# Substitutions in a minibinder against Capnocytophaga SlyB

A phenylalanine on a loop between alanine-rich helical stretches is the landmark of this site on the target, the SlyB protein from Capnocytophaga.

Target sequence: MKKVLLLSISVLLLGACGGGKSPEMKRLENEQKALSLNTELNSLQMELAKEQANNELLKQQAAEINDKANNRASAFSSAGSASASASEAKRAQREMRKAEKTNKELASSDKKIQKLQKEISKVQEKIAKTGVKVEFSSEK

Starting minibinder, 71 residues: SFSDSELEKIINLAKALAKRAKSLLAIKNKSKVIKALKALERVLKQISDNPNAKEVIKELEKEIKKIKKEL

Predicted complex (target, then binder):
Amino acid sequence: MKKVLLLSISVLLLGACGGGKSPEMKRLENEQKALSLNTELNSLQMELAKEQANNELLKQQAAEINDKANNRASAFSSAGSASASASEAKRAQREMRKAEKTNKELASSDKKIQKLQKEISKVQEKIAKTGVKVEFSSEK
Amino acid sequence: SFSDSELEKIINLAKALAKRAKSLLAIKNKSKVIKALKALERVLKQISDNPNAKEVIKELEKEIKKIKKEL
Repeated sequence: MKKVLLLSISVLLLGACGGGKSPEMKRLENEQKALSLNTELNSLQMELAKEQANNELLKQQAAEINDKANNRASAFSSAGSASASASEAKRAQREMRKAEKTNKELASSDKKIQKLQKEISKVQEKIAKTGVKVEFSSEK
Repeated sequence: SFSDSELEKIINLAKALAKRAKSLLAIKNKSKVIKALKALERVLKQISDNPNAKEVIKELEKEIKKIKKEL
């Protein structure tokens, strides 16, 4: 797998005269556009990988916190007296609030991943529309 | 039977369990949604004979049904 995709753009002609766009100038503009879009794509892919790592950490935290909250809720349903039940209810609510915070963070991370994947797809489509093929890039 | 203060705390627990089931559904944890709903049903059974809880039990039973449909 190639680590770096390079588009070599010789720009000695960027100051060239001419009022209209020649086919050569359009080709150069498309290559510059594809390079810019590829840079944006790489940035989005890095952000996605970072959020996927964060998401995995949140999944592990959510599993632990939700297990503790479930155990507390089950302990309440075993309680015998009305007074003990009321006291246990308050403690269970506190632990469930902690679990809710983590669940909200995980759900937000899931949505961010979905958004990043959609943005990546849009940028990939824009790159395809430039007509520039990445197979023409030279290796480092 | 429960005093008014004790009943309020148990009703609040039942509402918190419903909210918990929804948050677990949001992260797609079906097994823990089922466990939260079972705990909610047990809590509602403990207060089922109390006329002051009748309306909240009806609301929460509707909520349970809706959550089960989304599983």

Binder helix 1 runs along the target from Ala82 and Ala86, past that phenylalanine, Phe76, to Met96 and Asn103. Binder helix 2 lies beside the target stretch from Asn66 to Ser77. All structures here are predictions, and every binding outcome is computed from them rather than measured.

Each round modifies the baseline, the best design so far, and its substitutions are carried forward only if the modelled interface improves.

## Round 1: Arg20Leu and Ser23His

In binder helix 1, Arg20 hydrogen-bonds to target Asn66 and Asn70 and lies against Ala69 and Met96, while Ser23 hydrogen-bonds to target Asn103. Replacing them with leucine and histidine is predicted to diminish binding greatly. The variant cannot be placed reliably on the target. Lost hydrogen bonds or crowding by histidine may contribute, but the substitutions cannot be judged separately.

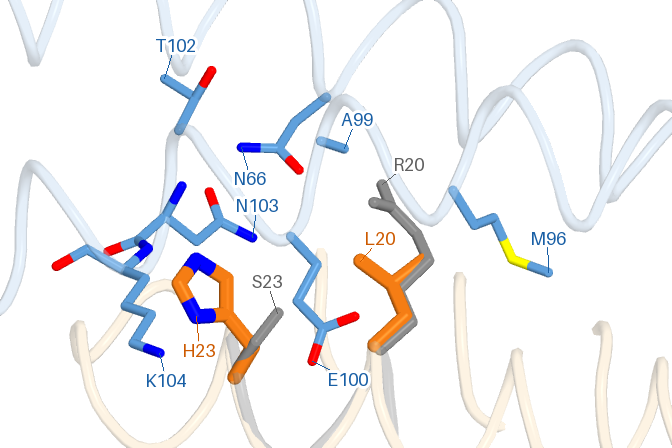
Arg20Leu and Ser23His laid onto the baseline pose near target Asn66, Met96 and Asn103, with old side chains gray, new ones orange and target residues blue. Here and below, any dashes link polar atoms that lie close in one sampled model; only those that persist from model to model count as bonds in the text.

## Round 2: Glu8Gln and Gln46His

Binder Glu8, in helix 1, has no consistent target partner, and Gln46, in helix 2, grazes target Phe76 and Ala79. With glutamine and histidine in their places, predicted binding is about the same. His46 rests against target Phe76 while binder Arg42 leaves target Ser77, possibly an even trade.

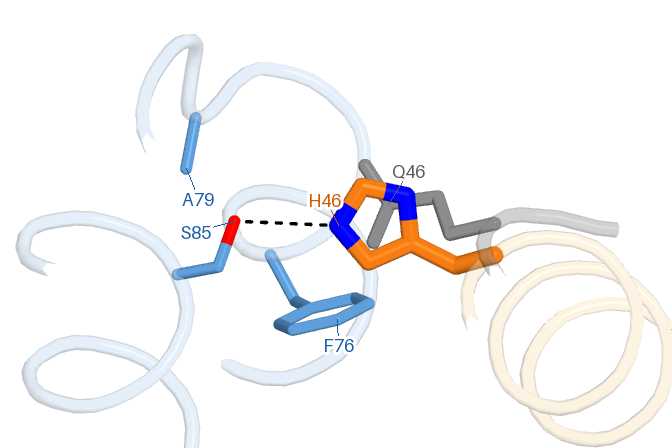
Gln46His beside target Phe76, Ala79 and Ser85.

## Round 3: Asp4Pro

Proline replaces Asp4, which sits at the start of binder helix 1 without steadily touching the target. The modelled interface holds level. Pro4 also stays clear, although binder Glu6 and Lys9 lose their alanine contacts and Ser23 gains target Glu100. Proline is often tolerated in a helix's first turn, which may apply here.

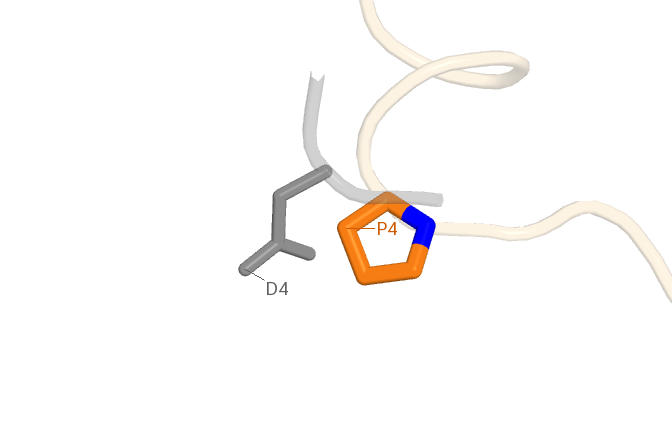
Asp4Pro, with no target residue near enough to draw.

## Round 4: Ser23Thr and Ile27Ala

Binder Ser23, hydrogen-bonded to target Asn103, becomes threonine, and Ile27, nestled against target Asn103, Leu106 and Ala107, becomes alanine. The modelled interface deteriorates sharply, and no dependable arrangement emerges. Alanine removes nonpolar bulk while threonine adds a branch near the backbone, so either could spoil the fit at this end of helix 1.

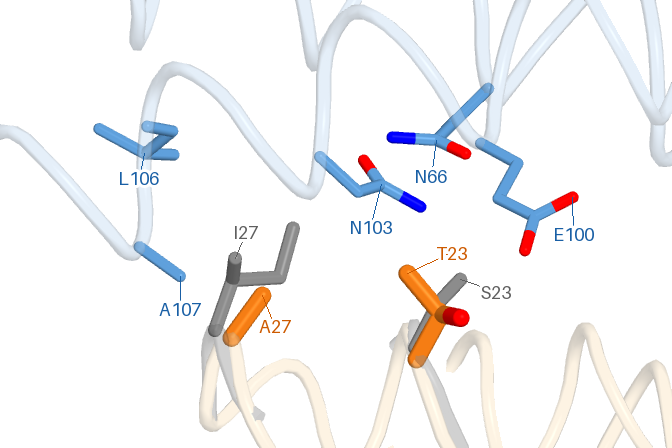
Ser23Thr and Ile27Ala laid onto the baseline pose, near target Asn103, Leu106 and Ala107.

## Round 5: Arg20Thr and Val43Lys

Threonine replaces binder Arg20, the partner of target Asn66 and Asn70, and lysine replaces Val43, which meets target Phe76 from helix 2. Together they are predicted to diminish binding. The binder's position becomes uncertain. Threonine may be too short to fill the arginine's space, and a charge may suit the phenyl ring poorly.

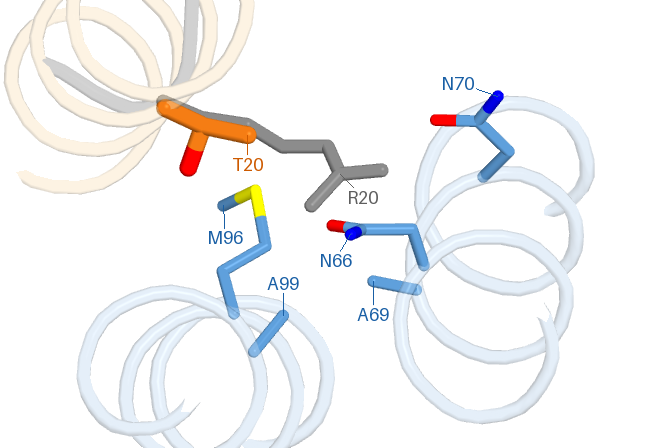
Arg20Thr laid onto the baseline pose, near target Asn66, Asn70 and Met96.

## Round 6: Ile27Val and Arg42Glu

This round shortens binder Ile27, next to target Asn103, Leu106 and Ala107, and reverses the charge of helix 2 residue Arg42, next to target Ser77. The modelled interface deteriorates, leaving no trustworthy contacts to inspect. Reduced packing by valine and loss of the arginine's reach are both plausible causes.

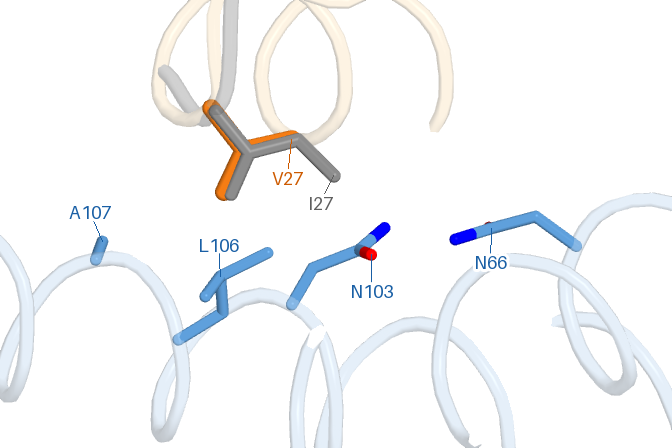
Ile27Val beside target Asn103, Leu106 and Ala107.

## Round 7: Val43Ala

Binder Val43, which leans on target Phe76, is trimmed to alanine. Predicted binding hardly changes. Ala43 still reaches the ring, although binder Ile10 loses it and the salt bridge from binder Lys19 to target Glu100 opens. A smaller nonpolar side chain appears sufficient here.

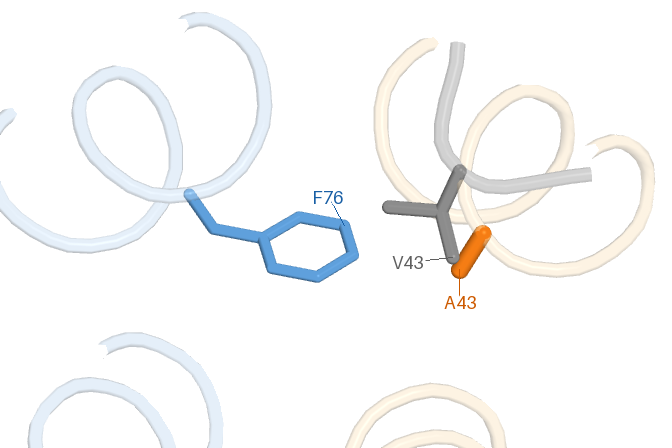
Val43Ala beside target Phe76.

## Round 8: Leu13Asn

Asparagine replaces Leu13, which projects from binder helix 1 onto target Phe76 and Ala89. This substitution alone is predicted to diminish binding severely. The binder has no well-defined placement afterwards. Because the side chains are similar in size, the likely cost is putting a polar amide against a nonpolar patch.

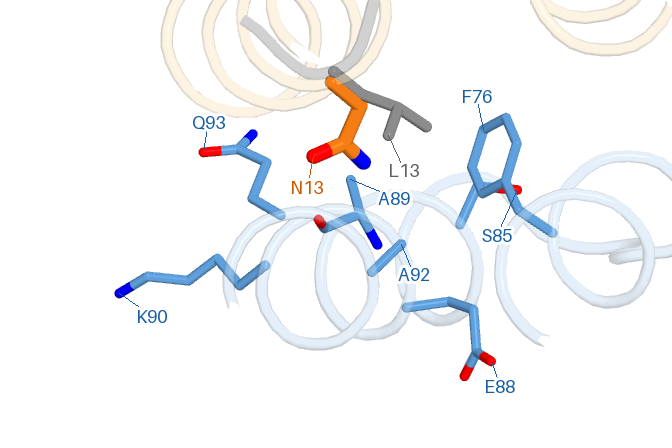
Leu13Asn laid onto the baseline pose, near target Phe76, Ala89 and Ala92.

## Round 9: Lys9Arg

Lys9, in binder helix 1, touches target Ala86 and is exchanged for arginine. The modelled interface improves, and the variant becomes the baseline. Arg9 keeps the same partner. Elsewhere, binder Ile10 shifts from target Phe76 to Ala82, binder Arg20 and Ser23 settle against target Asn70 and Glu100, respectively, and binder Glu6 loses its alanine contacts. With charge unchanged, the gain may reflect this resettling.

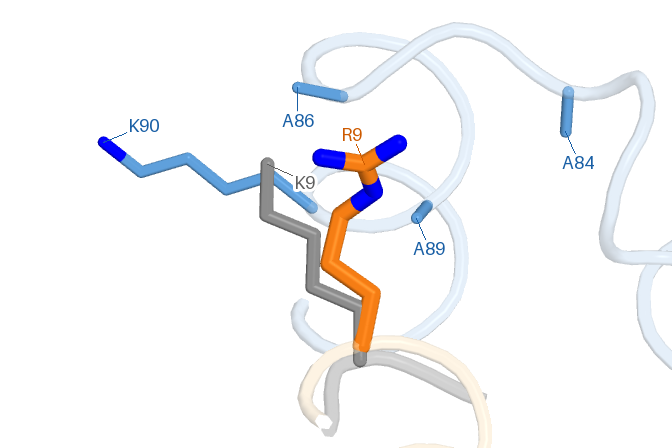
Lys9Arg beside target Ala86, Ala89 and Lys90.

## Round 10: Leu24Ile and Ala26Leu

Late in binder helix 1, isoleucine replaces Leu24, which contacts target Asn66, and leucine replaces Ala26, which skims target Ala107. A large deterioration of the modelled interface follows, with no reliable docking geometry. Branching near the backbone at position 24 or added bulk at 26 could disturb the helix's fit.

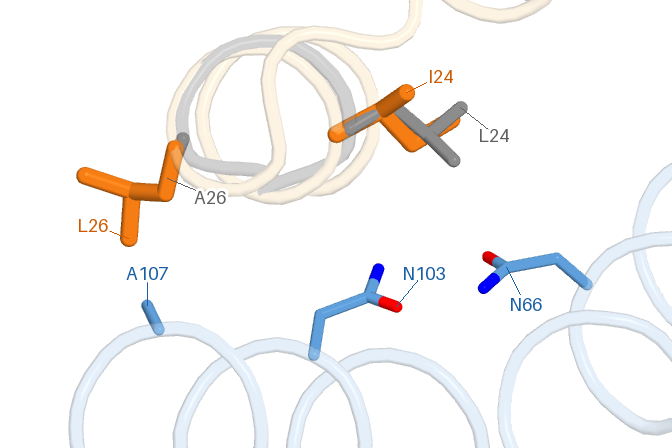
Leu24Ile and Ala26Leu beside target Asn66, Asn103 and Ala107.

## Round 11: Gln46Ala

In the current baseline, binder Gln46 touches target Gly80 and hydrogen-bonds to the backbone of Ser77 and to both backbone and side chain of Ser81. Cutting it to alanine is predicted to diminish binding. Ala46 only brushes target Phe76 and Ser78, and binder Val43 loses target Ser77. Reaching this loop probably takes a longer side chain, consistent with the earlier tolerance of histidine.

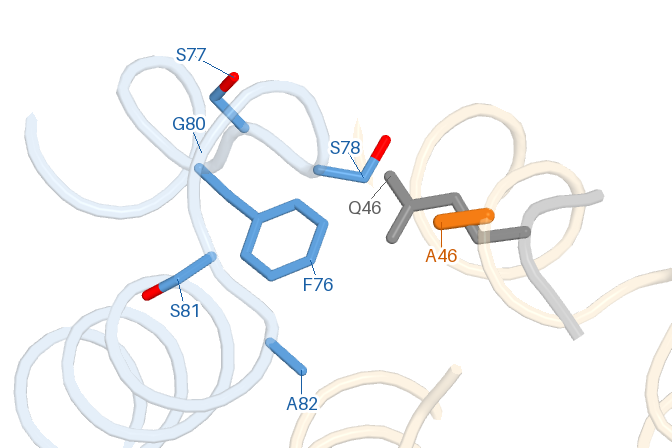
Gln46Ala beside target Phe76, Ser77, Gly80 and Ser81.

## Round 12: Phe2Tyr and Ala26Glu

Phe2, in the binder's opening loop against target Ala82, becomes tyrosine, and Ala26, at the edge of target Ala107, becomes glutamate. The pair is predicted to boost binding, and both are carried forward. Tyr2 meets target Ser83, Glu26 lightly touches target Lys104 and Ala107, and binder Gln46 leaves target Gly80. A more polar ring or attraction to the lysine could help, but neither effect is isolated.

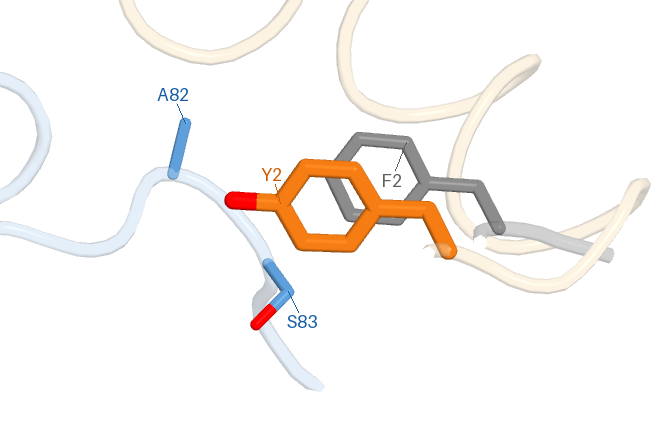
Phe2Tyr beside target Ala82 and Ser83.

## Round 13: Asn12Gly

Glycine replaces binder Asn12, a helix 1 residue in marginal contact with target Gln93. The modelled interface deteriorates. Gly12 keeps that faint contact, and binder Tyr2 and Gln46 even gain interactions, so the contacts do not explain the result. Glycine's flexibility may destabilize the helix.

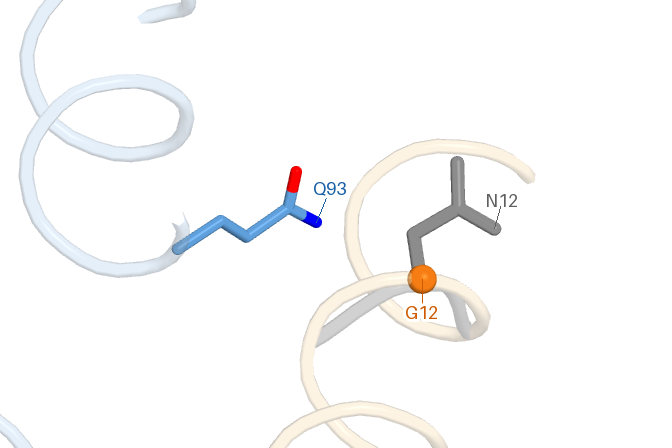
Asn12Gly beside target Gln93.

## Round 14: Ala16Tyr and Ala39Ile

Two binder alanines are enlarged: Ala16, set against target Met96, and Ala39 of helix 2, just within reach of target Ala73 and Ser77. The combination is predicted to diminish binding steeply, and the complex has no convincing arrangement. One or both positions probably lack room for a bulky side chain.

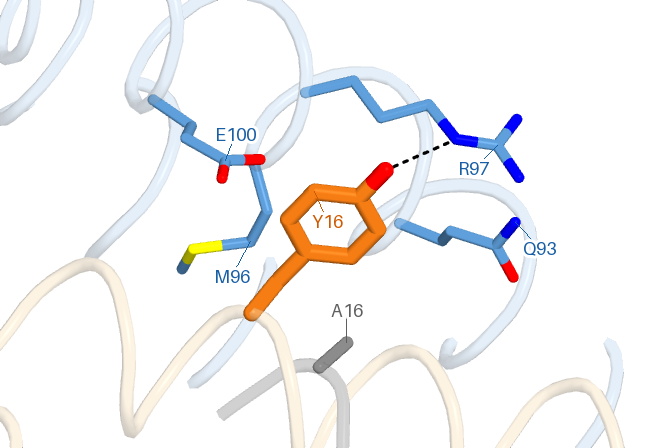
Ala16Tyr beside target Gln93, Met96, Arg97 and Glu100.

## Round 15: Arg20Phe

Binder Arg20, here hydrogen-bonded to target Asn66 and lying along Ala69 and Met96, becomes phenylalanine. Predicted binding stays roughly level. However, the binder adopts a different pose, with Phe20 against target Leu35 and Asn38. The result therefore says little about how the ring suits the original site.

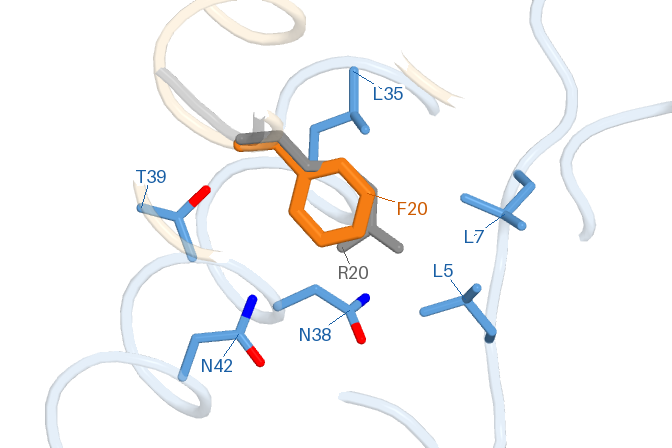
Arg20Phe with the old binder laid onto the new pose, near target Leu35, Asn38 and Thr39.

## Round 16: Arg9Asp

Aspartate replaces binder Arg9, a neighbor of target Ala86, reversing its charge. The modelled interface improves greatly, making this variant the baseline. Asp9 contacts target Ala86 and Lys90. Nearby, binder Tyr2 gains target Ala82, and binder Glu6 regains target Ala86 and hydrogen-bonds to the Ser83 backbone.

Attraction to target Lys90 may help seat this end of the helix, although no salt bridge is evident. Since arginine also outperforms lysine here, local fit probably matters alongside charge.

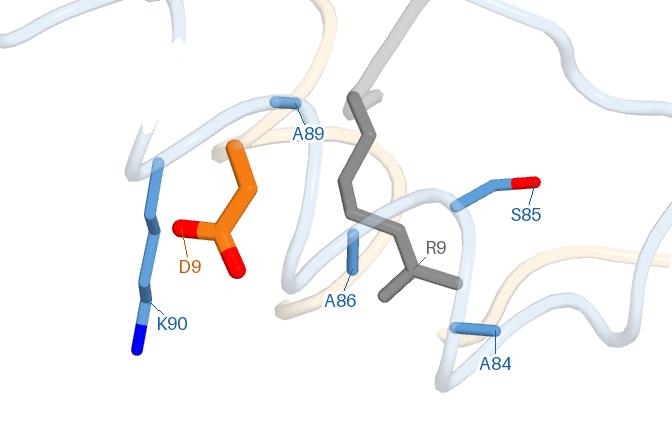
Arg9Asp beside target Ala86, Ala89 and Lys90.

## Round 17: Glu6Lys

Binder Glu6, which touches target Ala82 and Ala86 and bonds to the Ser83 backbone, becomes lysine. The modelled interface neither improves nor deteriorates appreciably. Lys6 hydrogen-bonds to the backbone of target Ser81 and Ala84, while binder helix 2 gains contacts at target Phe76 and Ser77. Losses elsewhere, including binder Leu13 against target Ala89, may offset these gains.

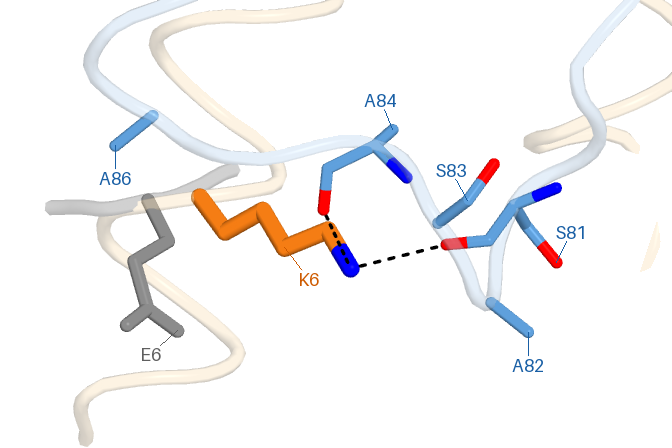
Glu6Lys beside target Ser81, Ser83 and Ala84.

## Round 18: Leu13Phe and Arg20Phe

Phenylalanine replaces both binder Leu13, against target Phe76, Ala89 and Ala92, and binder Arg20, hydrogen-bonded to target Asn66 and Asn70. Little changes in predicted binding. Phe13 keeps leucine's partners and adds target Ala73, Gln93 and Met96. Phe20 occupies the arginine's place among target Asn66, Ala69, Asn70, Met96 and Ala99. Broader packing plausibly compensates for the lost hydrogen bonds.

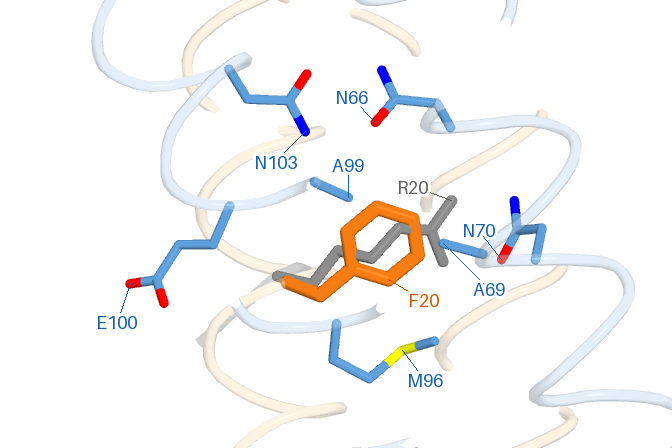
Arg20Phe beside target Asn66, Ala69, Asn70, Met96 and Ala99.

## Round 19: Glu6Tyr

Tyrosine takes the place of binder Glu6, beside target Ala82, Ser83 and Ala86. The modelled interface is about as good as before. Tyr6 keeps both alanine contacts without the backbone hydrogen bond. Binder Tyr2 loses target Ala82, while gains include binder Ile10 against target Phe76. Position 6 appears to accept varied chemistry.

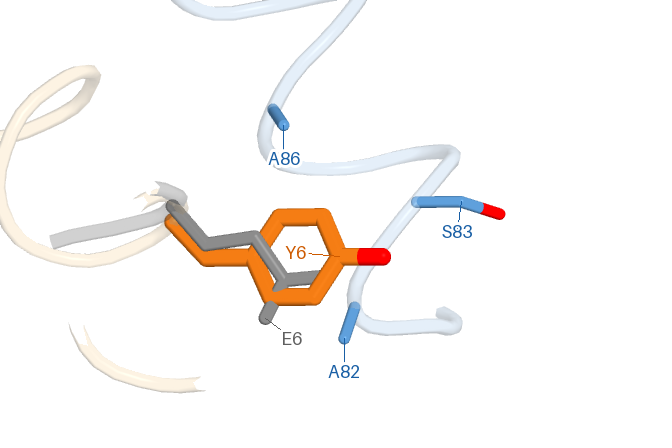
Glu6Tyr beside target Ala82, Ser83 and Ala86.

## What the predictions favor

The best design comes from round 16. It carries Phe2Tyr, Lys9Asp and Ala26Glu, which together are predicted to boost binding greatly over the start.

Final sequence: SYSDSELEDIINLAKALAKRAKSLLEIKNKSKVIKALKALERVLKQISDNPNAKEVIKELEKEIKKIKKEL

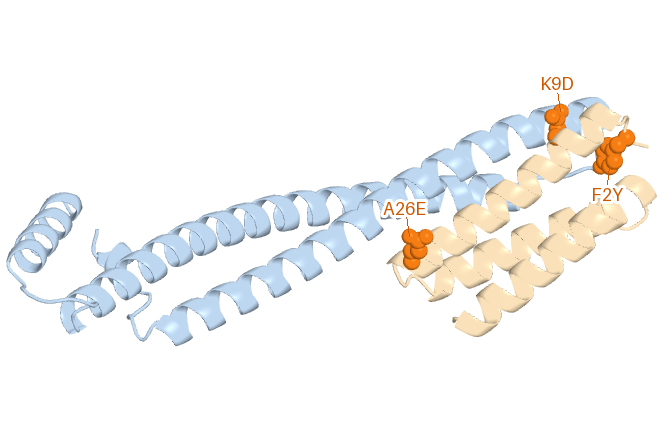
The final complex, with the target pale blue, the binder pale orange and the side chains of Phe2Tyr, Lys9Asp and Ala26Glu as orange spheres.

The predictions favor a nonpolar center around target Phe76, Ala89 and Met96. Binder position 13 needs a hydrophobic side chain: leucine serves, as does phenylalanine when paired with Phe20. Binder Ala16 and Leu17 cover target Met96, and valine or alanine at binder position 43 meets target Phe76.

Binder position 20 appears to need a large side chain, either arginine bonding to target Asn66 and Asn70 or phenylalanine accompanied by Phe13. Binder Ser23 and Ile27 hold the region around target Asn103 and seem worth keeping, although the evidence comes from paired substitutions.

At the edges, the clearest preference is for aspartate at binder position 9, near target Lys90. Binder position 46 favors a side chain that reaches the target loop, such as glutamine or histidine. Binder Tyr2 and Glu26 are favored as a pair, and position 6 is permissive.

The predictions argue against asparagine at binder position 13, glycine at 12, alanine at 46, enlarging Ala16 and Ala39 together, and combining Leu24Ile with Ala26Leu.